Editing a nanobody against a phage helix-turn-helix protein

The site on this helix-turn-helix domain protein, from an uncultured Caudovirales phage, posed a problem of mixed chemistry. Its helices presented broad tryptophan rings and flexible methionines beside charged glutamate and lysine, so a binder had to cover a greasy surface while accommodating its polar neighbors.

Target sequence: MSSRTIRTSGFCPSDMKSNDILKQLWAIKSRAAEPVPKGYKSREDWAKEWGIHLSTARMWLMEMERAGKMKSVRLRFFDGRRIQMKYFYG

Starting nanobody: QVQLQESGGGLVQAGGSLRLSCAASGNISDIYAFGWYRQAPGKEREFVAGILSSVTGEADSVKGRFTISRDNAKNTVYLQMNSLKPEDTAVYYCAAFGKDLNYIYWGQGTQVTVSS

All structures were models, and each gain or loss of binding was calculated rather than measured. Numbering is sequential along each chain, not by an antibody scheme. Every edit was made to the nanobody, always on the best design so far, the incumbent.

At the start, the nanobody's binding loops (CDRs) set A33, L52, F97 and L101 against a patch formed by target W50, W60 and M64. Framework Y37 hydrogen-bonded to the backbone of target W50.

Step 1 was K99Q, at a CDR3 lysine with no lasting target contact. Predicted binding was essentially unchanged, and the incumbent stayed. The variant could not be placed reliably, but the charge seemed dispensable.

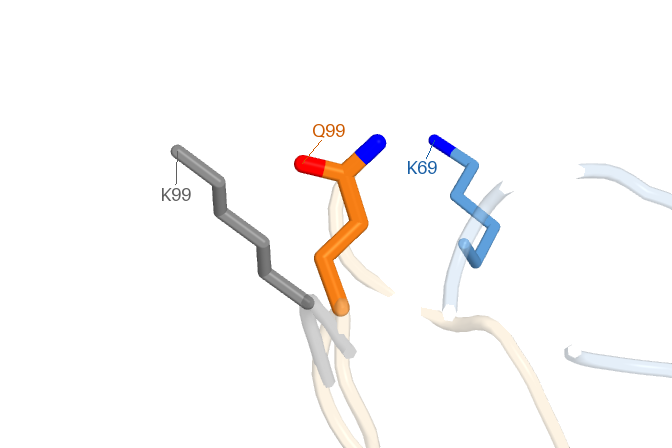
K99Q near target K69, with the old side chain gray, the new one orange and the target blue. Dashes in these pictures mark polar contacts in a single prediction; the description keeps to bonds found in a majority of the models.

Step 2 was A33G+K99Q+N102F. In CDR1, A33 lay against target W60; in CDR3, K99 was free and N102 grazed target W46. Predicted affinity fell. No dependable structure emerged; glycine may have removed packing and loosened the loop, though its effect was not isolated.

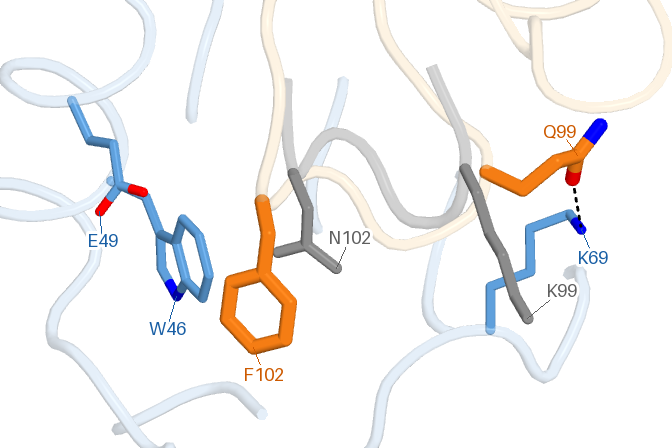
N102F and K99Q with target W46, E49 and K69.

Step 3, F97L+L101T+I104L, altered CDR3. F97 bridged target W50 and W60, L101 contacted target W50 and M64, and I104 brushed W50. The set was computed to be unfavorable. Its geometry was uncertain, but shrinking two hydrophobic side chains plausibly left the tryptophans less covered.

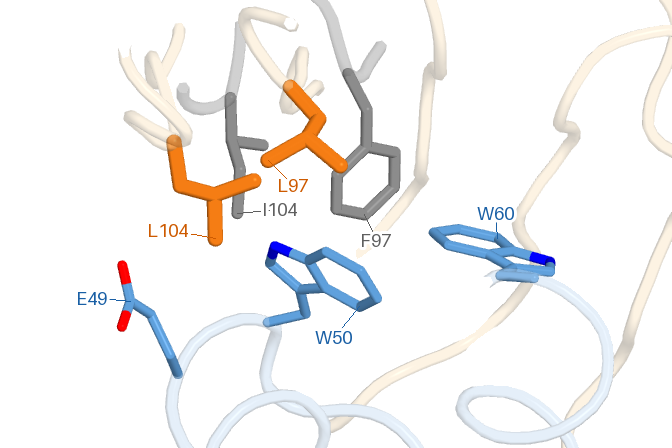
F97L and I104L with target E49, W50 and W60.

Step 4 was A33Q+F97Y+D100S. A33 and F97 shared target W60, F97 also met target W50, and D100 skimmed target M64, K69 and M70. The variant was a poorer predicted binder, with no clear placement. New polar groups beside the tryptophans may have been costly to bury.

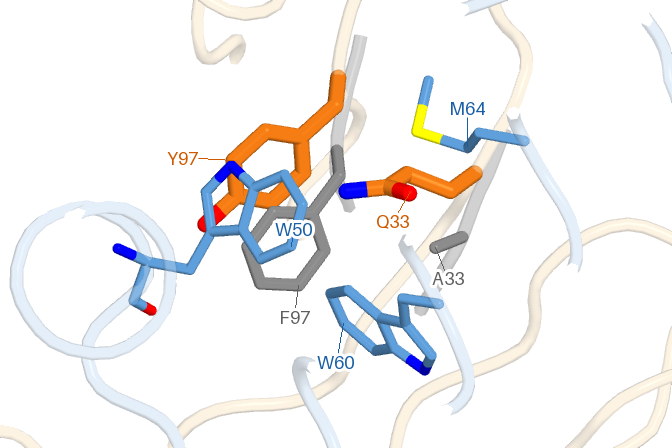
F97Y and A33Q with target W50, W60 and M64.

Step 5 was L52I+F97H+I104V. CDR2 residue L52 rested on target W60, E63 and M64, while F97 spanned target W50 and W60 and I104 lay at the edge of W50. Predicted binding was reduced. Without a trustworthy model, the more polar histidine and the altered branching at 52 were only suspects.

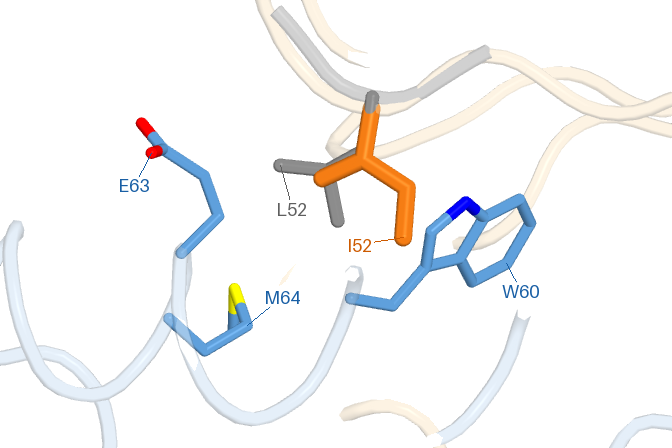
L52I, laid onto the earlier design's pose, with target W60, E63 and M64.

Step 6 was T56I, at a CDR2 threonine that only grazed target M59. Predicted affinity rose, and this became the incumbent. I56 still made little contact, but binder V55 gained target W60 while framework F47 lost target T56. The benefit may have come indirectly, through a shift of the loop.

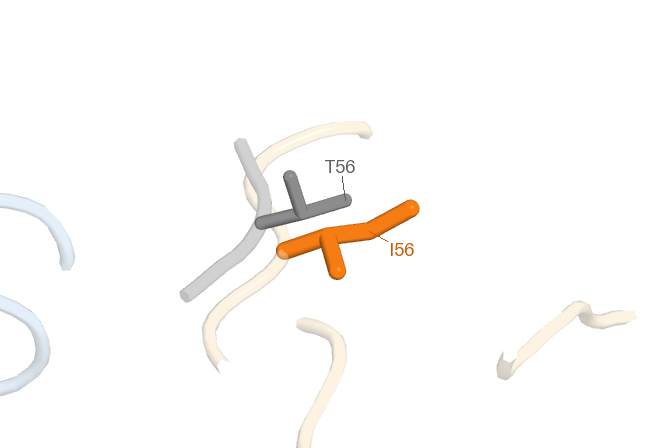
T56I, with no target residue close enough to draw.

Step 7 was Y32L+V55I. CDR1 residue Y32 leaned on target M64 and K69, and V55 on target M59, W60 and E63. The pair was computed to be unfavorable. The new contacts were unclear, though leucine may have covered the methionine and lysine less well than a flat ring.

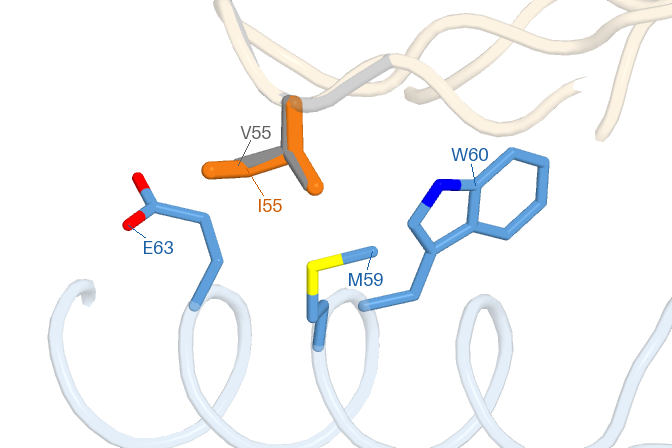
V55I with target M59, W60 and E63.

Step 8 was L101I. The leucine nestled against target W50 and M64, and its backbone hydrogen-bonded to W50. Predicted affinity fell sharply, and no reliable arrangement was found. Because these residues are isomers, shape was the likely cause: branching next to the backbone could disturb both the packing and the hydrogen bond.

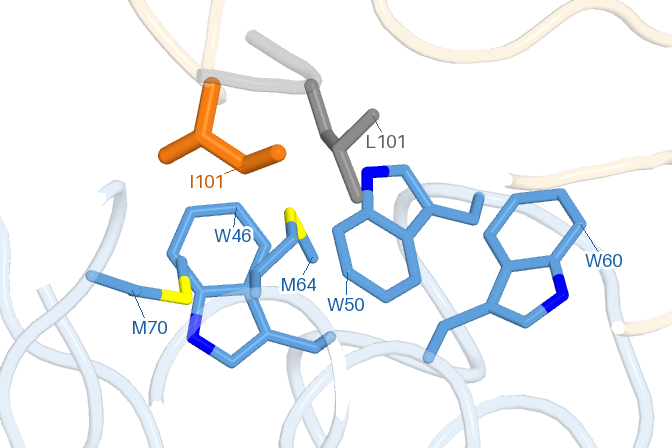
L101I with target W46, W50, W60, M64 and M70.

Step 9, L52G+F97L, changed two residues that met target W60, with L52 also on target E63 and M64 and F97 on target W50. This was a far poorer predicted binder. Its position was unresolved, but the two truncations probably hollowed out the hydrophobic center.

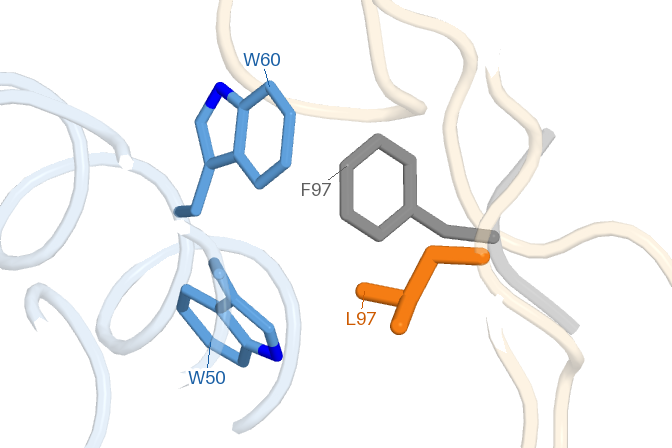
F97L, laid onto the earlier design's pose, with target W50 and W60.

Step 10 was V55R, at the valine touching target M59, W60 and E63. Predicted binding was greatly reduced. No credible model showed arginine pairing with that glutamate, and a long, charged side chain may have fitted badly beside the methionine and tryptophan.

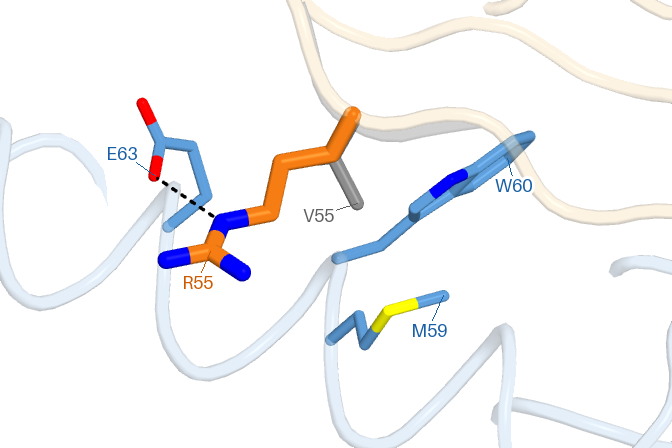
V55R with target M59, W60 and E63.

Step 11 was G57S+N102F. G57 in CDR2 scarcely reached target T56, and N102 was similarly marginal at target W46. Predicted binding was about the same, so neither edit was kept. S57 settled on target T56, F102 on target W46, M70 and G90, and D100 on target M64 and K69. Binder V55 lost target W60 and E63, perhaps offsetting those gains.

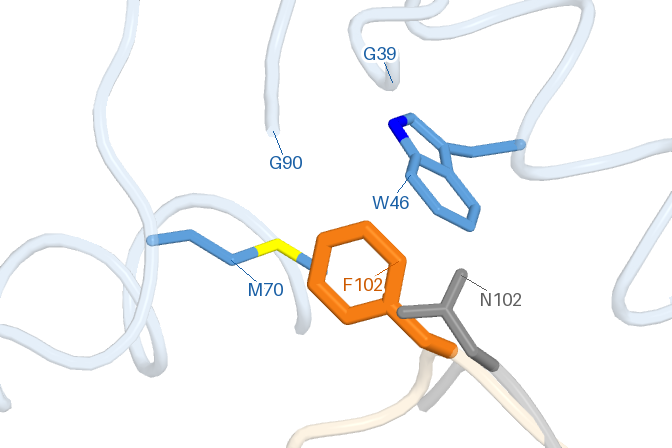
N102F with target G39, W46, M70 and G90.

Step 12 was L101W, at the leucine on target W50 and M64. Predicted affinity fell. Tryptophan kept both contacts and the backbone hydrogen bond and added target W46 and M70, while binder N102 hydrogen-bonded to target K41. These contacts did not explain the loss, though the large ring may have strained the fit.

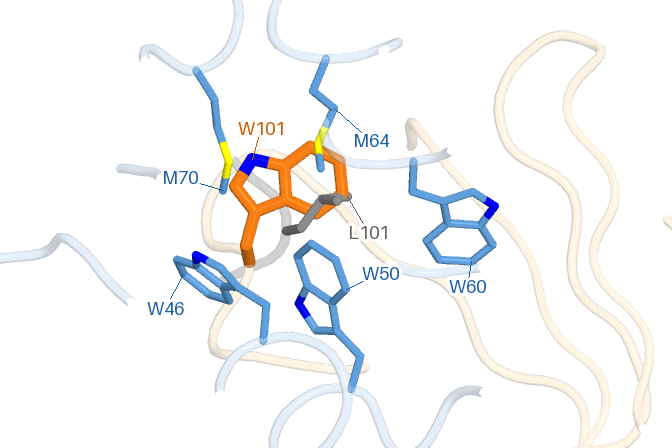
L101W with target W46, W50, W60, M64 and M70.

Step 13 was Y32K+G57A. Y32 lay across target M64 and K69, and G57 just reached target T56. The pair was computed to be strongly unfavorable. The structure was uncertain, but replacing a ring with a positive charge near target K69 could have traded packing for repulsion.

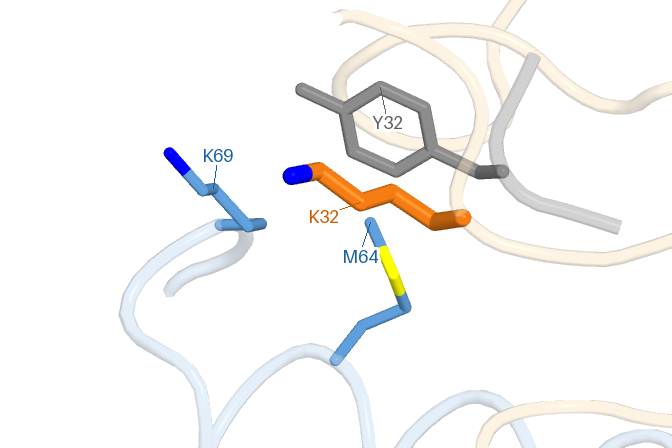
Y32K with target M64 and K69.

Step 14 was G57S alone, at the glycine bordering target T56. Predicted binding was improved, and the edit joined T56I in the incumbent. Serine pressed against target T56 and hydrogen-bonded to target W60, although binder S53 lost target E63 and V55 lost target M59 and W60. That hydrogen bond, not seen in step 11, was a plausible source of the gain.

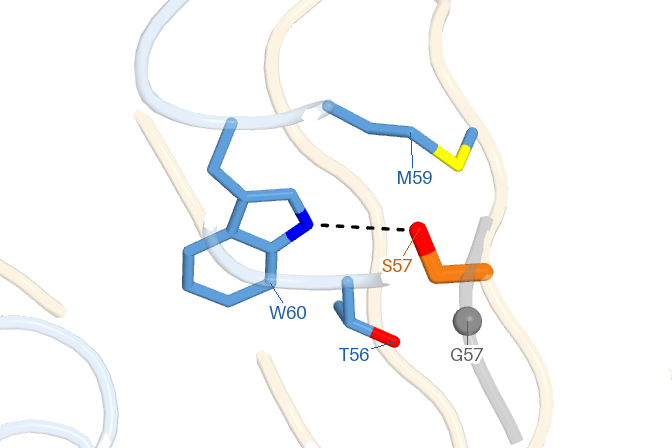
G57S with target T56, M59 and W60.

Step 15 was K99Q+N102F+Y103S. Neither K99 nor Y103 consistently touched the target, and N102 brushed target W46. Predicted affinity fell steeply, leaving no dependable placement. The old contacts offered no explanation; Y103 might have supported the shape of CDR3.

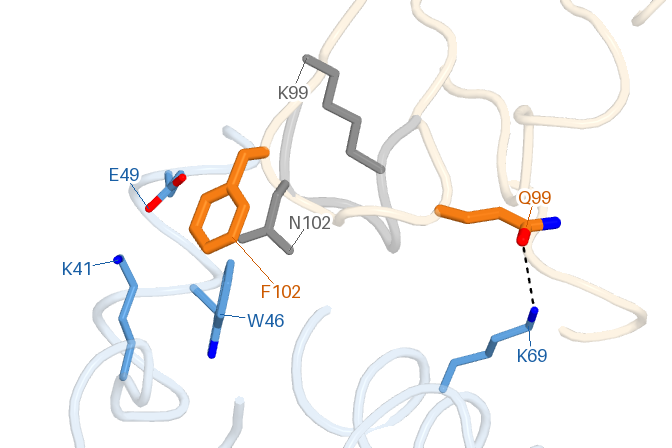
N102F and K99Q with target K41, W46, E49 and K69.

Step 16 was V55I+K99Q+N102F. V55 now rested on target E63, K99 remained free, and N102 still grazed target W46. The variant was a better predicted binder, and all three edits were carried forward. I55 kept target E63, Q99 stayed unengaged, F102 covered target W46, M70 and G90, and binder D100 gained target M64. The added aromatic packing probably helped, but N102F had also appeared in neutral and losing sets, so it could not take sole credit.

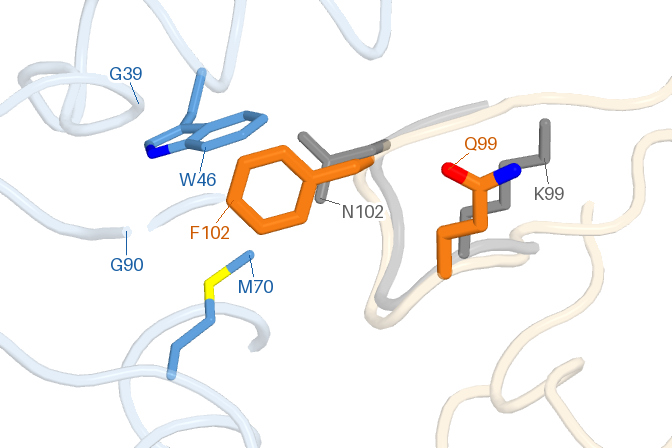
N102F and K99Q with target G39, W46, M70 and G90.

Step 17 was S53F+D100E. In the incumbent, S53 touched target E63 and D100 touched target M64. The pair was computed to be favorable and was retained. F53 spread over target E63, M64 and A67, E100 reached target K69 as well as M64, and binder L52 lost E63. Broader coverage of the helix and a longer acid near the lysine could each have contributed.

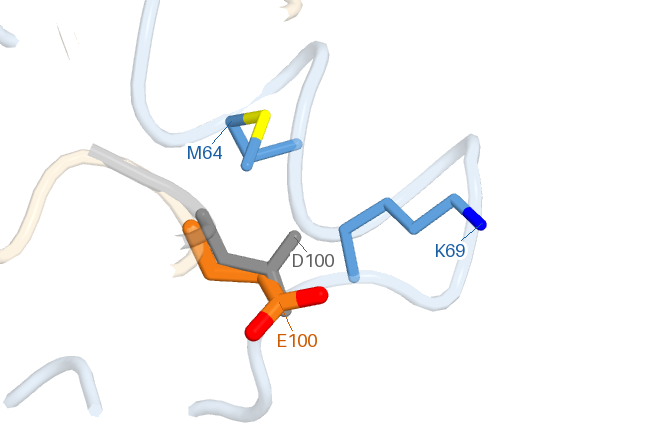
D100E with target M64 and K69.

Step 18 was Y32L+F53S. Y32 contacted target M64 and K69 and hydrogen-bonded to the latter, while F53 covered target E63, M64 and A67. Predicted binding was much reduced. No reliable structure resulted, but removing both rings probably exposed the area around target M64, and leucine had no hydroxyl to offer the lysine.

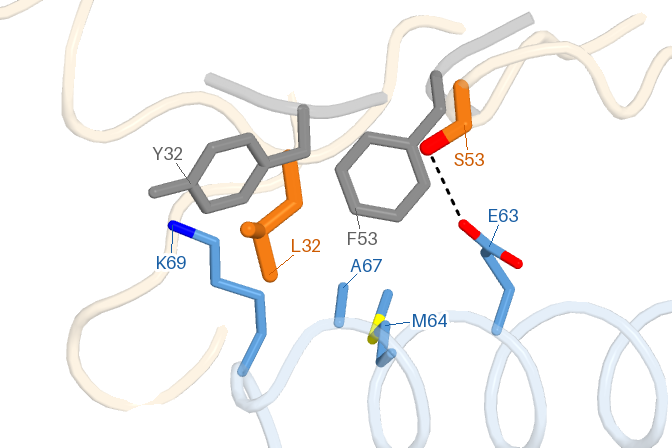
Y32L and F53S with target E63, M64, A67 and K69.

The best design was that of step 17, carrying S53F+V55I+T56I+G57S+K99Q+D100E+N102F. It was a far better predicted binder than the start, with moderate confidence in its modelled interface.

Final nanobody: QVQLQESGGGLVQAGGSLRLSCAASGNISDIYAFGWYRQAPGKEREFVAGILFSIISEADSVKGRFTISRDNAKNTVYLQMNSLKPEDTAVYYCAAFGQELFYIYWGQGTQVTVSS

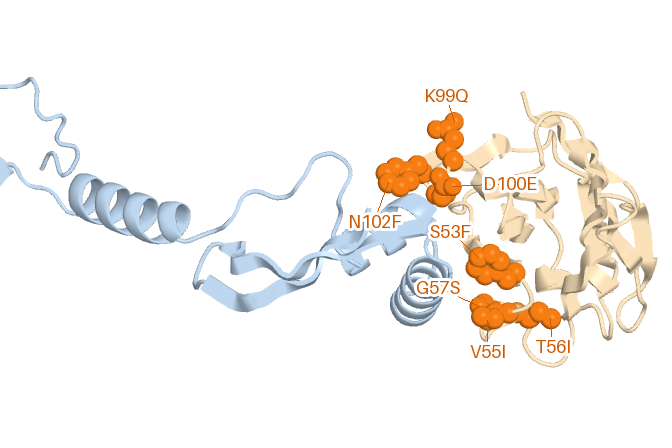
The final complex, with the target pale blue, the binder pale orange and side chains that differ from the start as orange spheres.

The predictions favored a closely fitted hydrophobic center over target W50, W60 and M64: a small A33, an aromatic F97 and leucines at binder positions 52 and 101, with Y37 and the L101 backbone hydrogen-bonding to W50. Around it they favored rings, with Y32 on target M64 and K69, F53 along the helix at target A67, and F102 on target W46 and M70. The best design also placed an aliphatic I55 by target M59 and E63 and an acidic E100 near target K69. Only isoleucine at binder 56 and serine at 57 were favorable as single edits, and neither kept a firm contact in the final model.

The changes to avoid were isoleucine or tryptophan at binder 101 and arginine at 55. On the weaker evidence of combined edits, the predictions also discouraged replacing binder Y32, A33, L52, F97 or Y103. Predicted gains came from the rim of the interface while its center was left intact.